Side-chain changes in a nanobody against a single-stranded DNA-binding protein

The target is a single-stranded DNA-binding protein from Acidimicrobiales, possibly one domain of it. The site spans strands and adjoining loops, where acidic and basic side chains lie beside a small hydrophobic patch.

Target sequence: MNVVMLVGEVTDRPFRPGNGARTVVKIKTKGAGGTPDHFEFDAFGQPGEFGARLFVGDVIAITGRLEDRTYTEGGEQVTELRIVAQFIELVTRAGDRAGRHGSQGGGDRTEPVHHDAD

Starting nanobody: QVQLQESGGGLVMTGGSLRLSCAVSGRTDSLYAVAWFRQAPGKEREFVSGMYLRRGSTYSADSVKDRFTISRDKTKNTVYLQMNSLKPEDTAVYYCAASGVSLGGGISDPGYYQYWGQGTQVTVSS

All structures and binding changes described here are computed predictions, not measurements. Residues are numbered sequentially along each chain rather than by an antibody scheme. Each candidate is made from the best design so far and compared with it.

The first candidate carries Y59W in CDR2 and G111H in CDR3. Should these be adopted, the target is predicted to be held more weakly. In the starting nanobody, Y59 rests on target G74 and hydrogen-bonds to its backbone, while G111 bonds backbone to backbone with target G18. Larger side chains may fit poorly against these loops, but the candidate has no reliable pose, and neither mutation is kept.

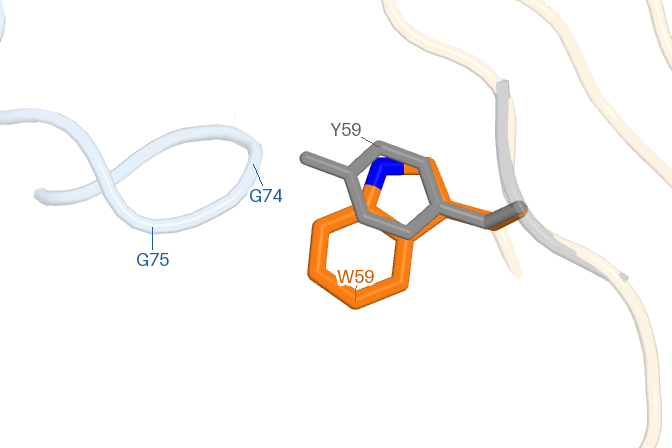
Y59W overlaid on the earlier pose near target G74 and G75, with the old side chain gray, the new one orange and target residues blue. Here and below, any dashes link polar atoms that lie close in one sampled model; only those that persist from model to model count as bonds in the text.

With Y115I in CDR3, the modelled complex seems more loosely bound. The tyrosine hydrogen-bonds to target D12, which an isoleucine side chain cannot do. That loss is a plausible cause, although the new pose is uncertain. Y115 stays.

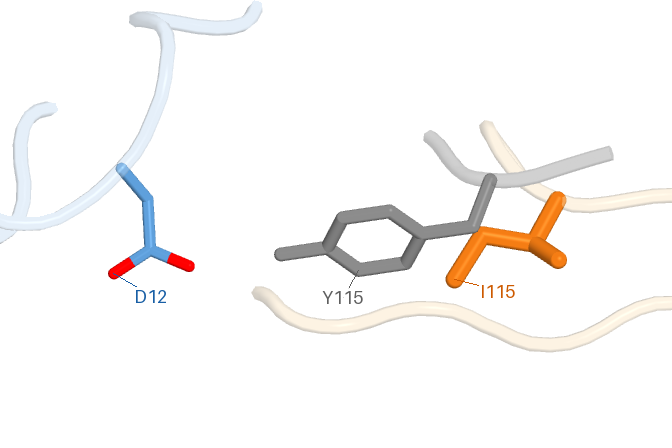
Y115I beside target D12.

With G111S introduced, the predicted affinity for the target rises. Serine preserves the backbone hydrogen bond to target G18 and also packs against that residue, suggesting that a small side chain adds contact without disturbing the backbone pairing. This becomes the best design so far.

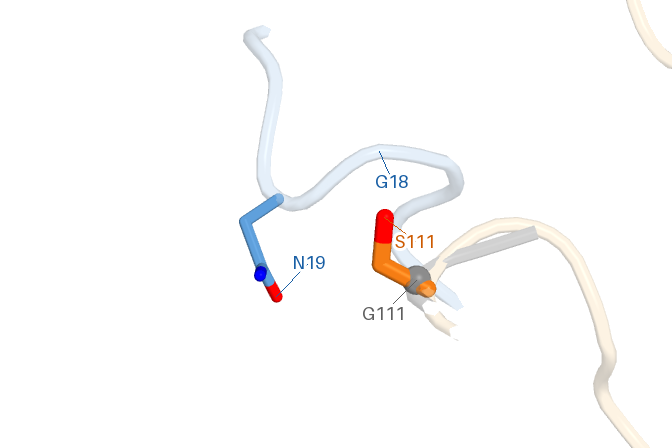
G111S beside target G18 and N19.

For predicted binding, Y112F together with Y115E is harmful, and the pair is discarded. F112 lies against target P17 and G18 as the tyrosine did, but E115 loses the hydrogen bonds that Y115 makes to target D12 and K26, perhaps because D12 repels it. The pose shifts, and binder Q1, R27 and R55 lose contact with target D12, H38 and E76, respectively. New hydrogen bonds from binder Y52 to target E73 and from the S102 backbone to target E40 apparently do not compensate.

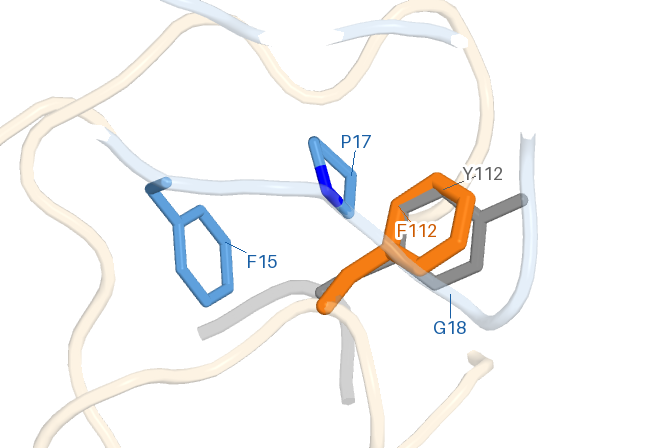
Y112F beside target F15, P17 and G18.

Should Y59H, Q114E and Y115Q be adopted, a weaker hold on the target is expected. Beforehand, Y59 only grazes target G74, Q114 lies against target F15, and Y115 bonds to target D12 and K26. The candidate cannot be placed reliably, so the share of each mutation is unknown. None is retained.

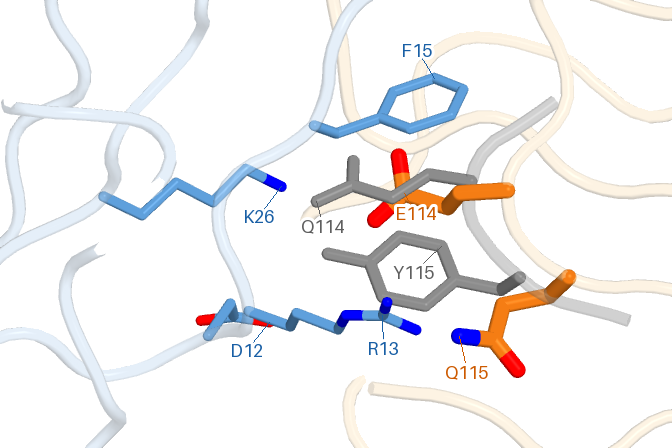
Q114E and Y115Q near target D12, R13, F15 and K26.

With R55Y and V101E, the modelled complex seems far more loosely bound. R55 in CDR2 forms salt bridges with target E73 and E76, and V101 in CDR3 sits on the hydrophobic patch of target F15, P17 and V24. No dependable pose emerges, but removing a complementary charge and placing a carboxylate on a nonpolar surface could each be costly. Both mutations are dropped.

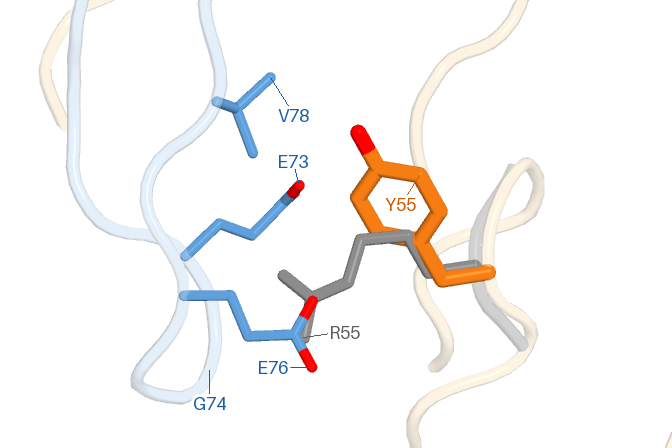
R55Y overlaid on the earlier pose near target E73, G74, E76 and V78.

With R27D, S111T and Y115T introduced, the computed affinity falls sharply. The original residues meet the target at H38, at G18, and at D12 and K26, respectively. Threonine is probably too short to replace Y115, but the pose is uncertain and the other mutations may contribute. The best design so far is unchanged.

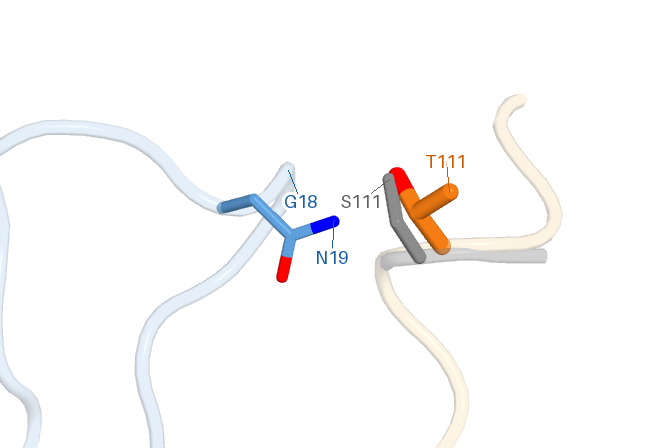
S111T beside target G18 and N19.

For predicted binding, the combination of R55Y, Q114N and Y115N is very harmful and is rejected. It removes the positive charge facing target E73 and E76 and shortens the side chains that reach target F15, D12 and K26. Separate parts of the interface may therefore weaken together, though there is no trustworthy pose to confirm this.

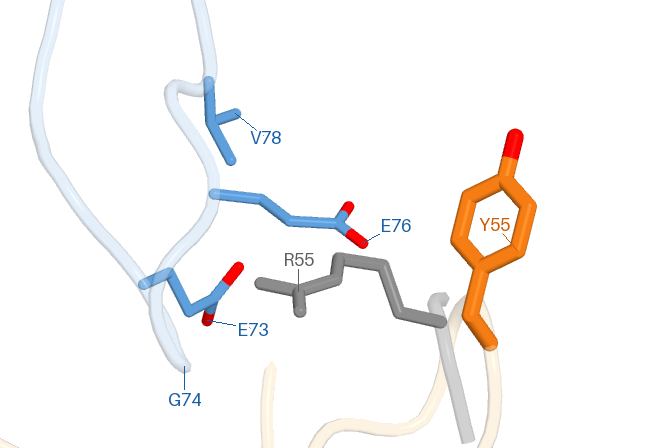
R55Y superimposed on the earlier pose, with target E73, G74, E76 and V78.

Should Y112G and Y115I be adopted, the target is predicted to be held far more weakly. Glycine removes the ring that covers target P17 and G18, and isoleucine lacks the hydroxyl for target D12 and K26. The new contacts are unresolved. Y115I alone costs less in the starting design, which hints that the ring at 112 also matters. Both tyrosines remain.

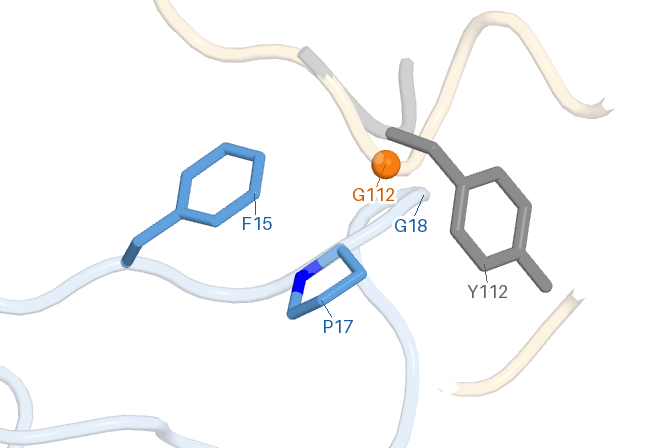
Y112G beside target F15, P17 and G18.

With T58P and S102P, the modelled complex seems more tightly bound. In CDR3, P102 keeps the serine's backbone hydrogen bond to target R22 and its packing against Y71, and adds packing against target R82. Position 58 in CDR2 has no lasting target contact before or after, but nearby Y52 and R54 gain packing on target G74 and V78, respectively. Proline restricts the backbone, so either mutation might steady a useful loop shape. Both are carried forward.

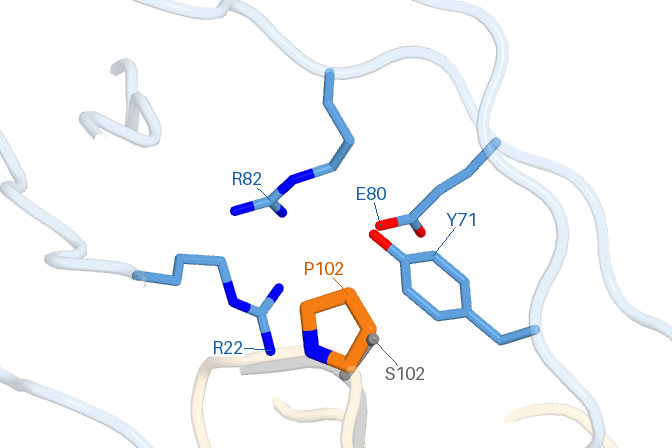
S102P among target R22, Y71, E80 and R82.

With G100S, V101I and G106N introduced into CDR3, the predicted affinity falls steeply. The local changes are modest: the bond to target K26 passes from the G100 backbone to the serine side chain, I101 covers the same patch as valine, and position 106 still makes no stable contact. Elsewhere, binder S111 gains a hydrogen bond to the backbone of target G18, but Y32 loses its bonds to target E40 and R82, and P102 its bond to target R22. These indirect losses may explain the result, and the candidate is set aside.

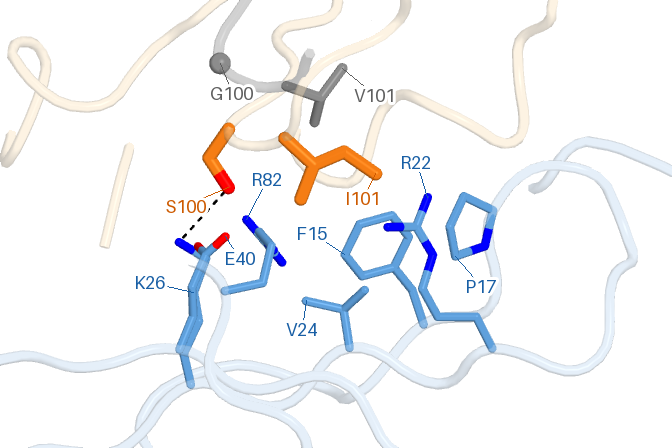
V101I and G100S with target F15, P17, R22, V24, K26, E40 and R82.

For predicted binding, Y32K together with G100S is beneficial. Y32 in CDR1 hydrogen-bonds to target E40, E80 and R82, whereas K32 forms a salt bridge with E80. S100 bonds to target K26, and Y115 regains its bond to that lysine. Binder R54 leaves target V78 and moves its salt bridge from E80 to E76. A positive charge appears to suit this acidic stretch, although Y32K is not tested alone. The pair joins the best design so far.

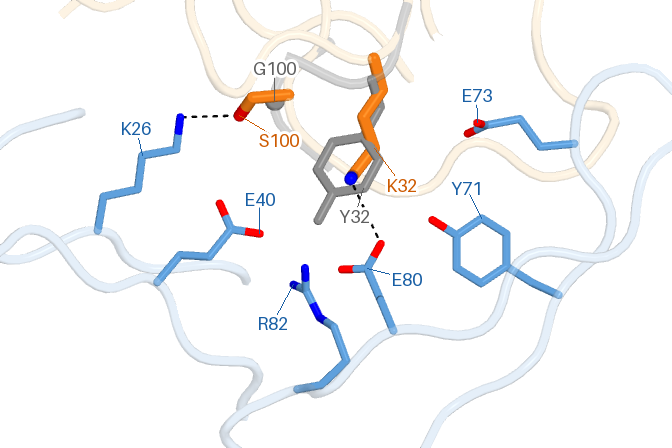
Y32K and G100S with target K26, E40, Y71, E73, E80 and R82.

Should T28N and V101I be adopted, the target is expected to be held about equally tightly. Position 28 in CDR1 has no consistent target contact with either side chain, and I101 meets target F15, P17 and V24 as valine does. Binder R54 regains target V78 and S100 bonds to target E40, while the Q1 backbone loses its bond to target D12. These changes may roughly cancel, and the candidate is not taken forward.

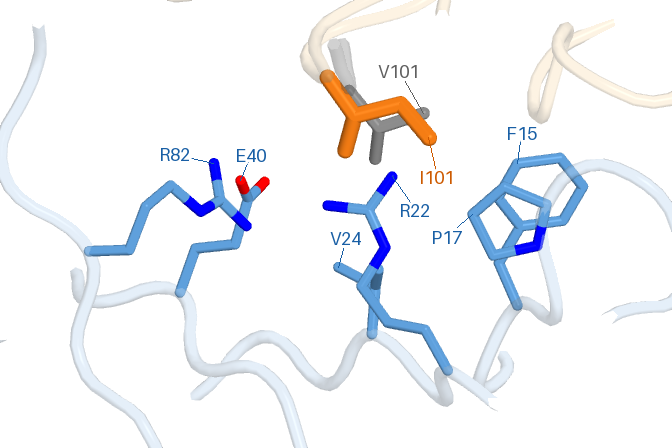
V101I with target F15, P17, R22, V24, E40 and R82.

With R27Q and Y52K, the modelled complex seems much more loosely bound. R27 rests against target H38, which glutamine only brushes. K52 keeps the tyrosine's packing on target E73 and adds a salt bridge to it, but gives up contact with G74. Binder S30 gains a hydrogen bond to target K26, and R54 loses its salt bridge to target E76. The lost contacts seem to outweigh the new ones, and neither mutation is kept.

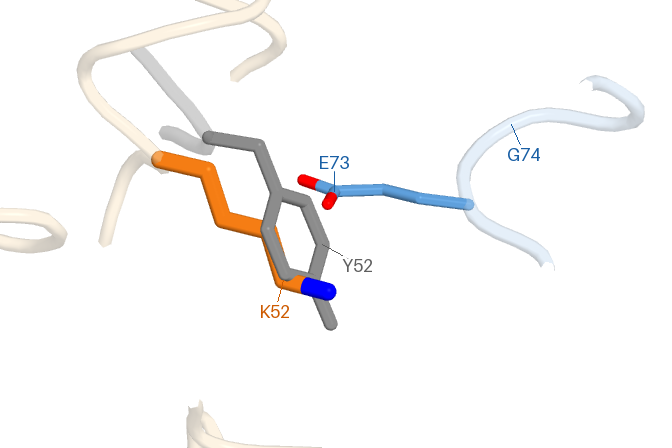
Y52K beside target E73 and G74.

With V101I, G105V and G106N introduced, the computed affinity rises, and all three are kept. I101 contacts target P17 and V24 but no longer F15. Position 105 still only skims target T72, and 106 remains without a steady partner. S100 switches its hydrogen bond from target K26 to E40, binder S30 takes up K26, and R54 packs against target V78. This rearrangement may account for the gain, which the mutated residues' own contacts do not explain.

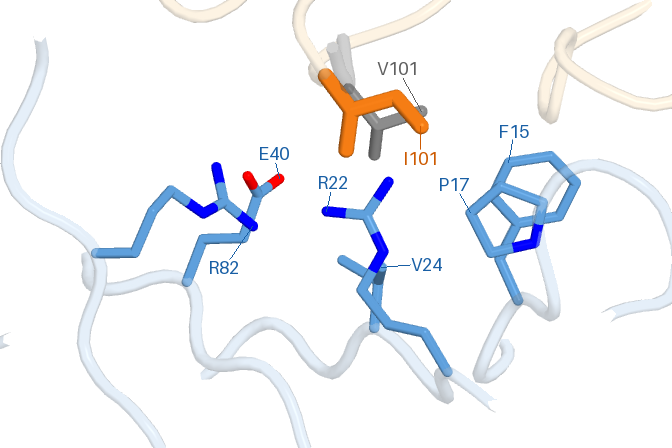
V101I near target F15, P17, R22, V24, E40 and R82.

This last candidate is the best overall, with a confidently modelled interface and far better predicted binding than the start. It carries Y32K, T58P, G100S, V101I, S102P, G105V, G106N and G111S.

Final nanobody: QVQLQESGGGLVMTGGSLRLSCAVSGRTDSLKAVAWFRQAPGKEREFVSGMYLRRGSPYSADSVKDRFTISRDKTKNTVYLQMNSLKPEDTAVYYCAASSIPLGVNISDPSYYQYWGQGTQVTVSS

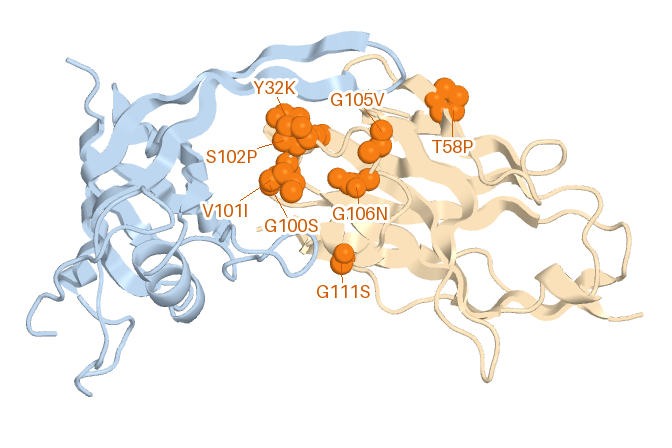
The final complex, with the target pale blue, the nanobody pale orange and side chains that differ from the start as orange spheres.

The predictions favor a binder that covers the target's hydrophobic patch with CDR3 and meets its acidic residues with positive charges from CDR1 and CDR2. In CDR3, this means valine or isoleucine at 101 against target P17 and V24, proline at 102 against Y71, serine at 111 and an aromatic ring at 112 against G18, glutamine at 114 against F15, and tyrosine at 115 reaching D12 and K26. Binder K32 pairs with target E80, and R54 and R55 with target E76. Serines at 30 and 100 bond to target K26 and E40, while binder R27 packs against target H38 and Y52 against target E73 and G74. Only positions 111 and 115 are tested in isolation, so the other preferences are less certain.

The predictions argue most consistently against replacing Y115. They also disfavor combinations that remove R55 or the rings at 52 and 112, put a charge at 101, or enlarge 111 beyond serine. Context matters as well: G100S, V101I and G106N together sharply lower predicted binding in one background, yet all belong to the best design alongside K32 and V105, so mutations in this loop are best judged with their neighbors.